# Fitting a minibinder to an Acinetobacter single-stranded DNA-binding protein

A tryptophan lies near one edge of this site, its broad ring flanked by charged residues on a stretch of β-strands and loops. The target is a single-stranded DNA-binding protein from an unclassified Acinetobacter, and the binder is a helical protein of 67 residues. None of these binders has been made or tested; every structure and outcome is computed.

Target sequence: MIEALVSGKMLAKPTQKEGKNKKPFVLARVTAQSHNEDSVTVSVIAFNEDAQETLLKLDKGDLVSIAGKASPKLWEDLKGEKHSSLDLVANRVLTVFDATATNSQKAEGANV

Starting binder: MKKAEDLLLELADYAYEQDDVALMPFVLSGFNRVEEVEENGTEKQIKEHEKMMVGMLKMKLEYVKNN

Predicted complex (target, then binder):
Amino acid sequence: MIEALVSGKMLAKPTQKEGKNKKPFVLARVTAQSHNEDSVTVSVIAFNEDAQETLLKLDKGDLVSIAGKASPKLWEDLKGEKHSSLDLVANRVLTVFDATATNSQKAEGANV
Amino acid sequence: MKKAEDLLLELADYAYEQDDVALMPFVLSGFNRVEEVEENGTEKQIKEHEKMMVGMLKMKLEYVKNN
Repeated sequence: MIEALVSGKMLAKPTQKEGKNKKPFVLARVTAQSHNEDSVTVSVIAFNEDAQETLLKLDKGDLVSIAGKASPKLWEDLKGEKHSSLDLVANRVLTVFDATATNSQKAEGANV
Repeated sequence: MKKAEDLLLELADYAYEQDDVALMPFVLSGFNRVEEVEENGTEKQIKEHEKMMVGMLKMKLEYVKNN
């Protein structure tokens, strides 16, 4: 088991999906700095409810730190080019938006 | 790739229900592959990869259901 904390920027807006039984999960991608010339793509899946909620508040380019179970991957694309990446099952998502979430006055007048 | 996605959604339900940390990265890898093939594959590659993925995903579902 590899436990890791990965910090980087959201590569795209997260995607929420639902299983057949309406059980939601979130897919996300993060660009993490490995070396100045190379970045590592981190593919993220979140089943934990708090992690899902936090990820869904983020947009492309937002800073994020994600703690979870990591698996390094080597894969080939359809052109035969090799890529390195990291798969991460999110246990906890940490953002600079904790203050933003606290200051959000979104609780009244809108449907939940 | 719809058939492969549907099977991945079923596996996601099992990963959720069982809190299966090994199944969760399997589901993630599957969705990553679907995206790669749909974005960059030819019509022939999409058909071939869907057929192969459906076969593998059905076998994985059978295993998960019986264990």

The binder's first helix runs past the target's K20–N21 loop and the rings of F25 and F47. Its second helix crosses the strands toward that tryptophan, W75, and its third approaches the target's L78. Each trial changes the template, meaning the best binder so far, and is judged against it.

## Trial 1: F31→E

F31→E, in helix 2, is predicted to weaken binding. The phenylalanine rests against the target's K17, F25 and L27. Glutamate forms a salt bridge with K17 and still touches L27, but loses F25. The new charge pair is probably poor compensation for a ring that covers nonpolar surface.

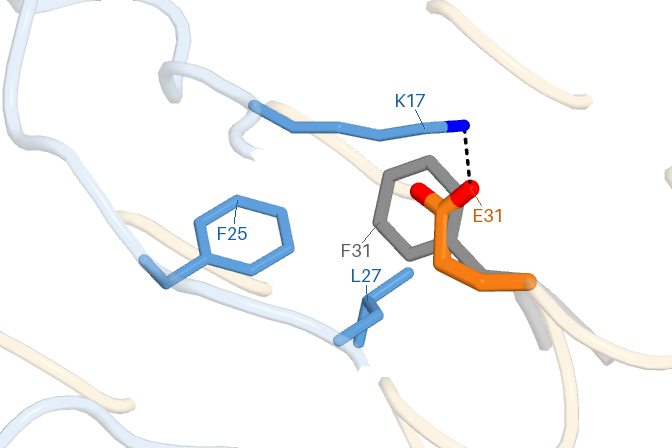
F31→E beside target K17, F25 and L27, with the old side chain gray, the new one orange and target residues blue. These views use one predicted model apiece and draw its polar contacts as dashes; only those that persist from model to model count as bonds in the text.

## Trial 2: N32→E and E36→R

Together, N32→E and E36→R in helix 2 leave predicted binding about the same. Like the asparagine, E32 hydrogen-bonds to target S43, and it turns the hydrogen bond with target R29 into a salt bridge. R36 stays on target W75 and removes a like-charge pairing with D77, but stops touching that residue. Binder R33 also loses its hydrogen bond to the target's E76 backbone, so gains and losses may cancel.

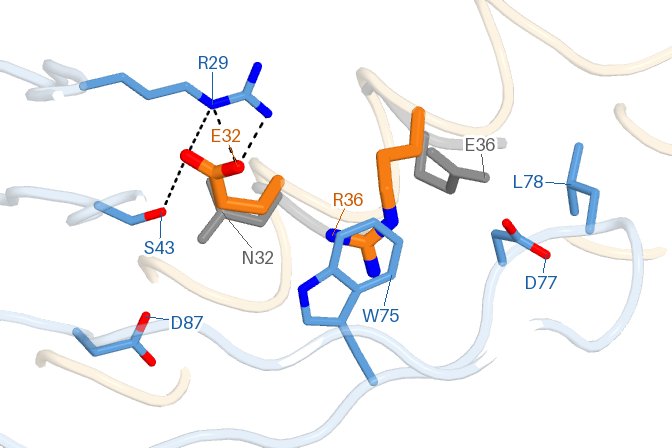
N32→E and E36→R with target R29, S43, W75 and D77.

## Trial 3: D6→I, L28→Q and N32→R

Combining D6→I in helix 1 with L28→Q and N32→R in helix 2 is predicted to impair binding severely. No reliable bound arrangement emerges, so only the old contacts offer clues. Isoleucine cannot keep D6's salt bridge to target K20. Glutamine puts a polar group where L28 nestles against target S43, V44, I45 and D87, and arginine brings positive charge toward target R29. Any of these could contribute.

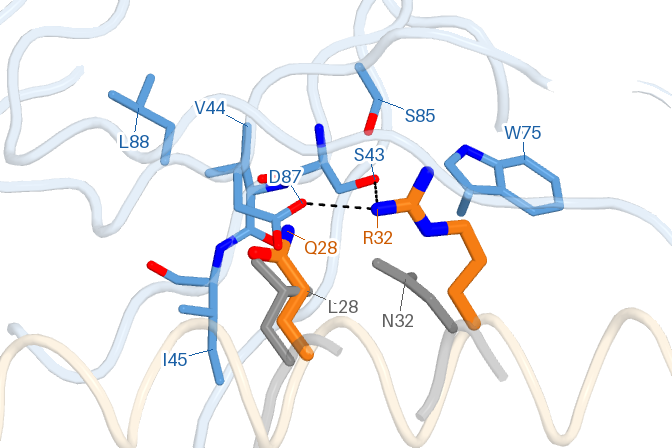
L28→Q and N32→R with target S43, V44, I45 and D87.

## Trial 4: S29→R and E36→Y

For S29→R and E36→Y, both in helix 2, the predicted effect is positive. Serine's hydrogen bond to target D87 becomes a salt bridge, although the arginine also lies against the like-charged K73. Tyrosine keeps contact with target W75 and D77 without glutamate's negative charge, and reaches L78, hydrogen-bonding to its backbone. Binder Q45 now meets L78 too. Either change could account for the gain, and both enter the template.

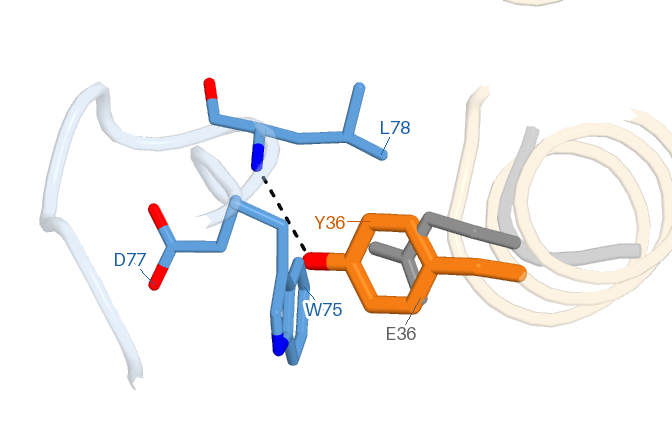
E36→Y with target W75, D77 and L78.

## Trial 5: Y16→L and M24→E

Y16→L in helix 1 and M24→E in helix 2 are together predicted to impair binding. Leucine keeps the tyrosine's contacts with target K23 and F47. Glutamate stays on target F47 and V89 and adds a salt bridge to K69, but placing a charge against those nonpolar side chains may cost more than it earns. Binder V21 also loses touch with K69, and binder N32 drops its hydrogen bond to target R29.

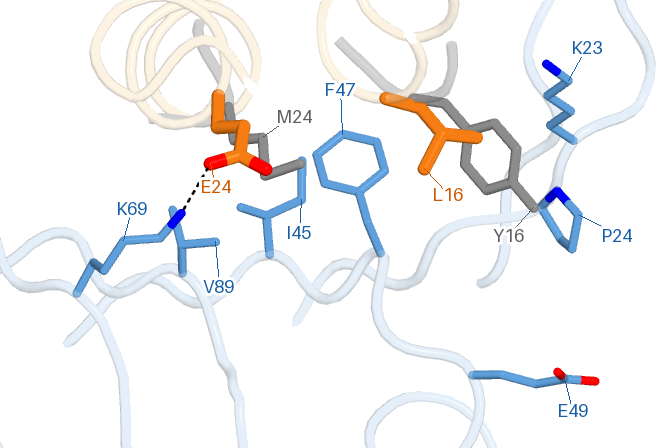
Y16→L and M24→E with target K23, F47, K69 and V89.

## Trial 6: E10→R and A12→V

With E10→R and A12→V in helix 1, predicted binding hardly moves. Position 10 leans on target K20 with either charge, suggesting that charge matters little there. Valine keeps alanine's contacts with target F25 and F47 and also reaches G19. Small gains and losses elsewhere appear to balance, and the template stays.

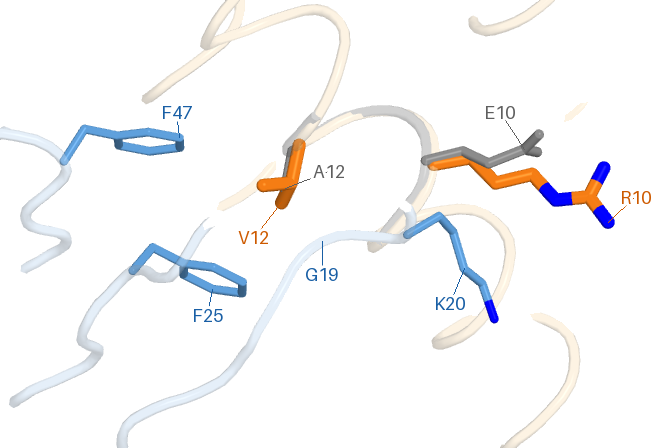
E10→R and A12→V with target G19, K20, F25 and F47.

## Trial 7: A15→P, M24→Q and E35→L

The predicted effect of A15→P in helix 1, with M24→Q and E35→L in helix 2, is strongly negative. The complex can no longer be modelled with confidence. In the template, A15 and M24 both touch target F47, while E35 pairs with target R29. Proline tends to disrupt a helix and leucine cannot form a salt bridge, but this trial cannot apportion the blame.

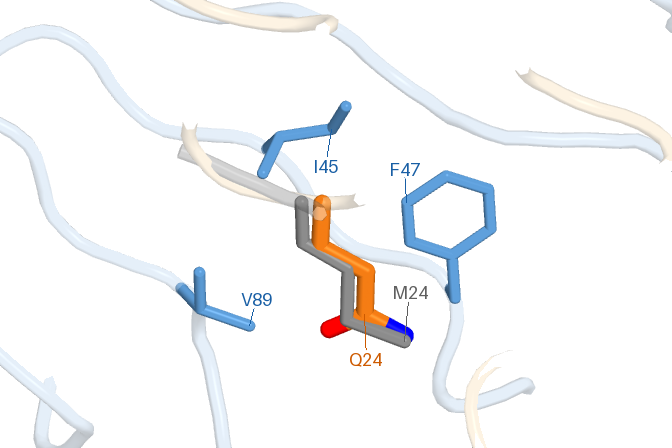
M24→Q with target I45, F47 and V89.

## Trial 8: L28→M and Y36→M

Two methionines in helix 2, L28→M and Y36→M, make no clear difference to predicted binding. M28 keeps the leucine's partners and adds target L27, as suits a flexible nonpolar chain. M36 holds on to target D77 and L78 but gives up W75 and the backbone hydrogen bond. Either both changes are tolerated or one offsets the other, and neither is kept.

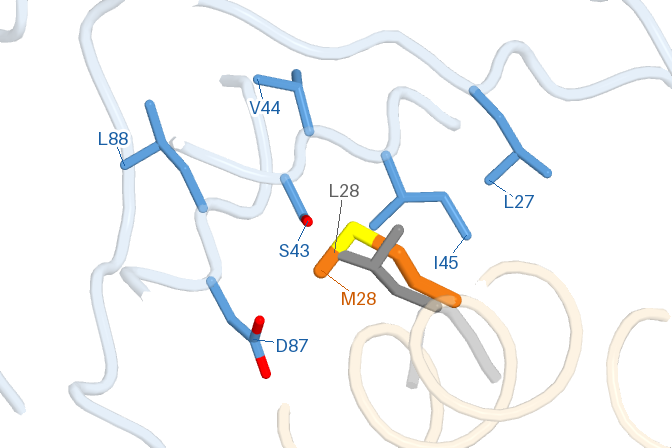
L28→M with target L27, S43, V44, I45 and D87.

## Trial 9: G41→W

G41→W, in the loop between helices 2 and 3, is predicted to weaken binding sharply. Glycine only grazes target L78, whereas tryptophan presses against it. Yet binder Y36 and Q45 both lose L78, including the tyrosine's backbone hydrogen bond. The large ring seems to displace better contacts, and the loop may also need glycine's backbone freedom.

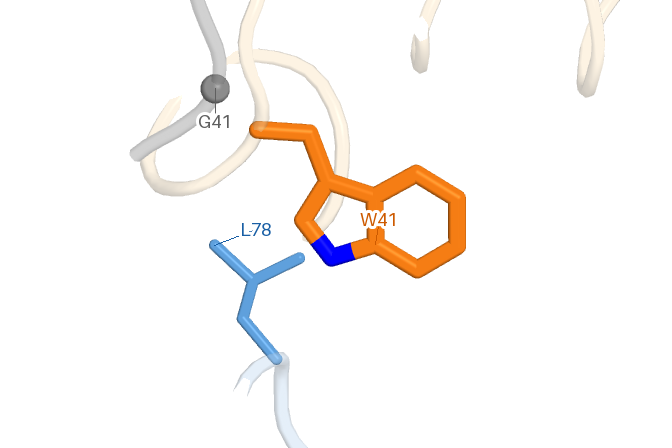
G41→W beside target L78.

## Trial 10: L9→F and L28→E

A large predicted loss of binding follows L9→F in helix 1 and L28→E in helix 2. The binder finds no convincing placement. L9 fits against target G19, K20 and F25, where a ring might be too bulky. Glutamate at 28 would put a charge beside the target's nonpolar I45 and acidic D87. As in trial 3, a polar residue here is a suspect, though it is not tested alone.

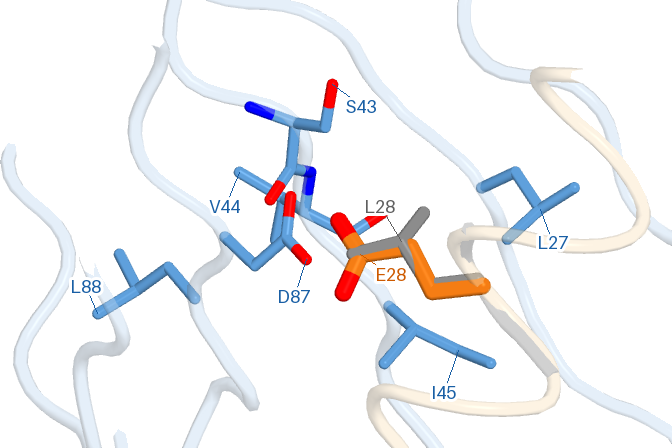
L28→E with target S43, V44, I45 and D87.

## Trial 11: D13→S, Y16→G and K51→R

D13→S and Y16→G in helix 1, with K51→R in helix 3, are predicted to improve binding. Serine keeps aspartate's hydrogen bonds to the backbone of target K20 and N21 and adds one to the N21 side chain. Glycine gives up the tyrosine's hold on target K23 and only brushes F47. Position 51 has no lasting target contact before or after.

Smaller side chains may let helix 1 settle better against the loop, since binder E17 now rests on N21. No single change can be credited, and all three are carried forward.

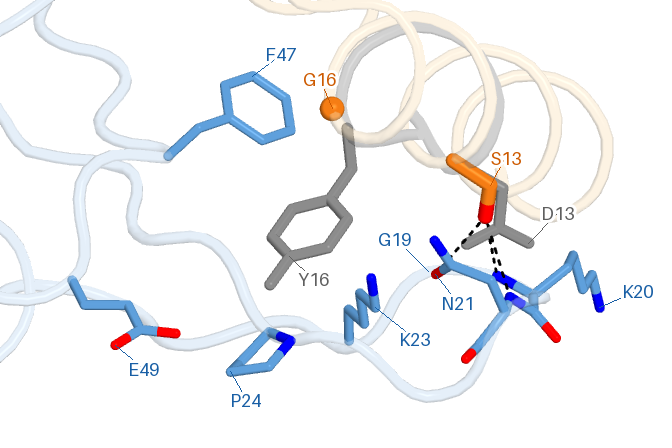
D13→S and Y16→G with target K20, N21, K23 and F47.

## Trial 12: R29→K and N32→H

In helix 2, R29→K and N32→H are predicted to impair binding greatly, leaving no dependable model of the complex. Lysine keeps the positive charge but lacks the flat, branched tip that arginine offers target D87. Histidine may not reproduce N32's hydrogen bonds to target R29 and S43. Changes that look conservative can still disturb the geometry.

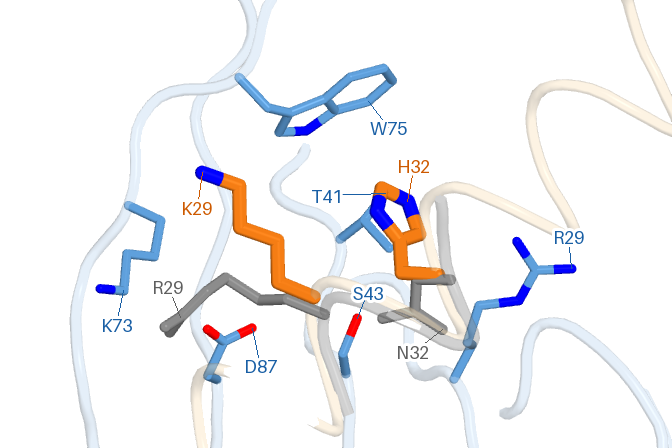
R29→K and N32→H with target R29, S43, K73 and D87.

## Trial 13: M24→Q

On its own, M24→Q in helix 2 has an essentially neutral predicted effect and is not kept. Glutamine lies against target F47 and V89 just as methionine does, so an uncharged chain of similar length seems sufficient. This points toward A15→P or E35→L as the trouble in trial 7, though the template has changed since.

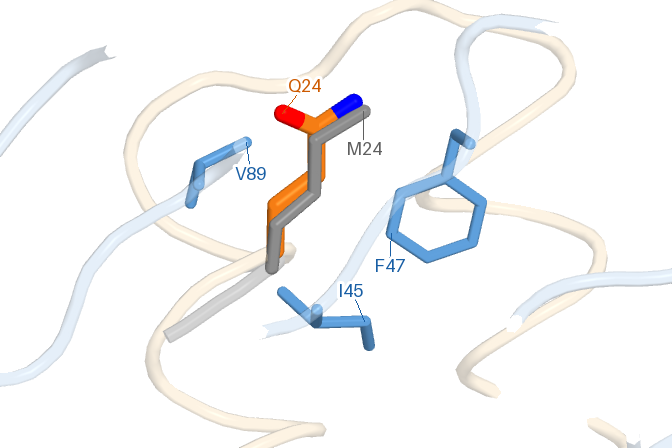
M24→Q with target I45, F47 and V89.

## Trial 14: R29→L

The single change R29→L in helix 2 is predicted to weaken binding drastically. No trustworthy bound structure remains. Leucine removes the like-charge pairing with target K73, but also the salt bridge to D87. Since the original serine could hydrogen-bond to D87, the likely problem is a nonpolar group facing charged residues that it cannot satisfy.

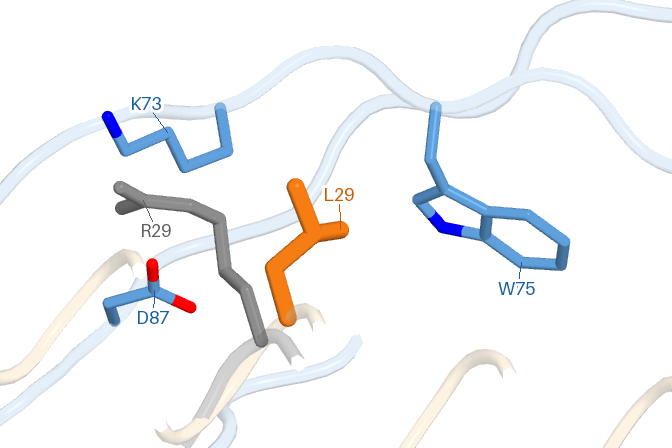
R29→L with target K73, W75 and D87.

## Trial 15: L28→I and R29→H

For L28→I and R29→H in helix 2, the predicted effect is heavily negative. Isoleucine retains target S43, I45 and D87 but loses V44. Histidine leaves target D87 and K73 and makes only glancing contact with W75. The missing link from position 29 to D87 fits trial 14, although isoleucine's different branching may also matter.

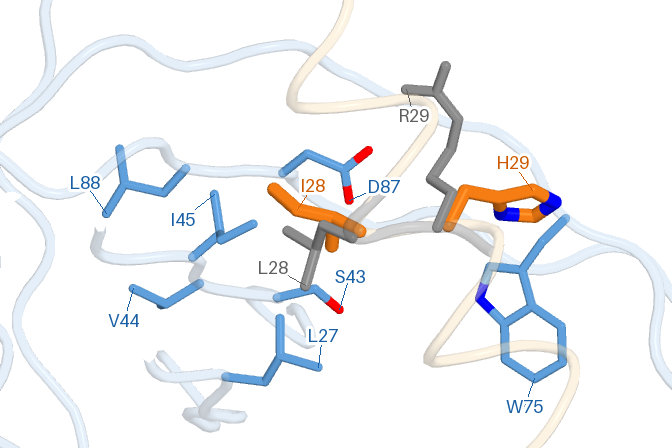
L28→I and R29→H with target S43, V44, I45, W75 and D87.

## Trial 16: P25→L

P25→L, early in helix 2, is predicted to strengthen binding. Proline scarcely reaches target S71, D87 and V89, while leucine sits snugly against them. Binder R29 also gains a hydrogen bond to S71. Leucine probably fills spare room without displacing its neighbours, and the change is kept.

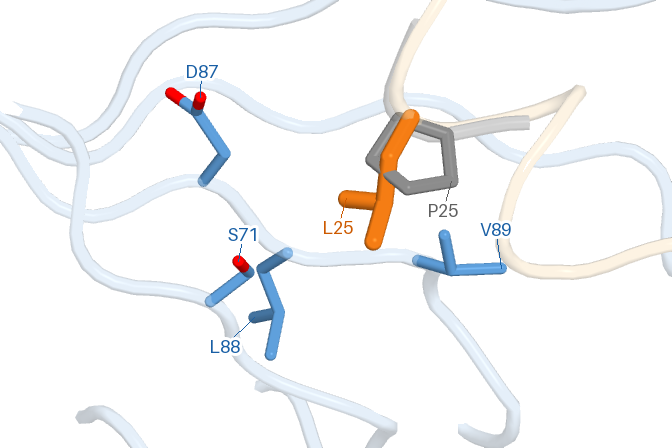
P25→L with target S71, D87, L88 and V89.

## What this target wants

The best design carries D13→S, Y16→G, P25→L, S29→R, E36→Y and K51→R. It is predicted to bind far better than the starting binder, with a confidently modelled interface.

Final binder: MKKAEDLLLELASYAGEQDDVALMLFVLRGFNRVEYVEENGTEKQIKEHERMMVGMLKMKLEYVKNN

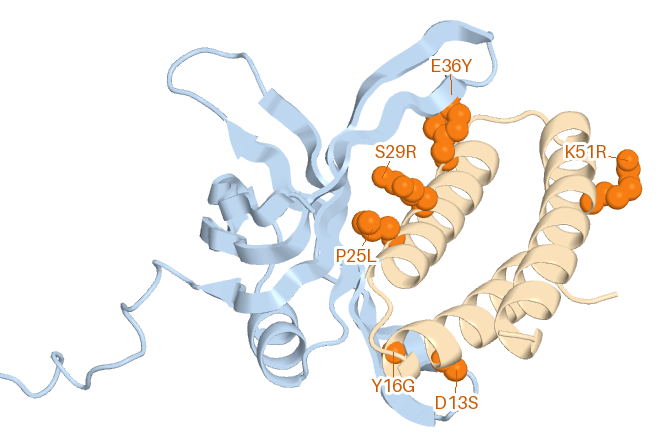
The final complex, with the target pale blue, the binder pale orange and side chains that differ from the start as orange spheres.

The predictions favor an interface built around helix 2, with nonpolar side chains over the target's strands. Binder L25 covers target S71 and V89, leucine or perhaps methionine at 28 covers V44 and I45, and F31 covers F25 and L27. Position 24 accepts methionine or glutamine.

Polar target residues call for matching partners. Binder R29 pairs with target D87, while binder N32 and E35 engage target R29. At the edges, the favored design uses Y36 against target W75 and L78, and a small hydrogen-bonding S13 against the K20–N21 loop.

The predictions argue against glutamate at 31, leucine at 29 and tryptophan at 41. With less certainty, because these came in combinations, they also discourage polar residues at 28, glutamate at 24, proline at 15, lysine or histidine at 29, and arginine or histidine at 32.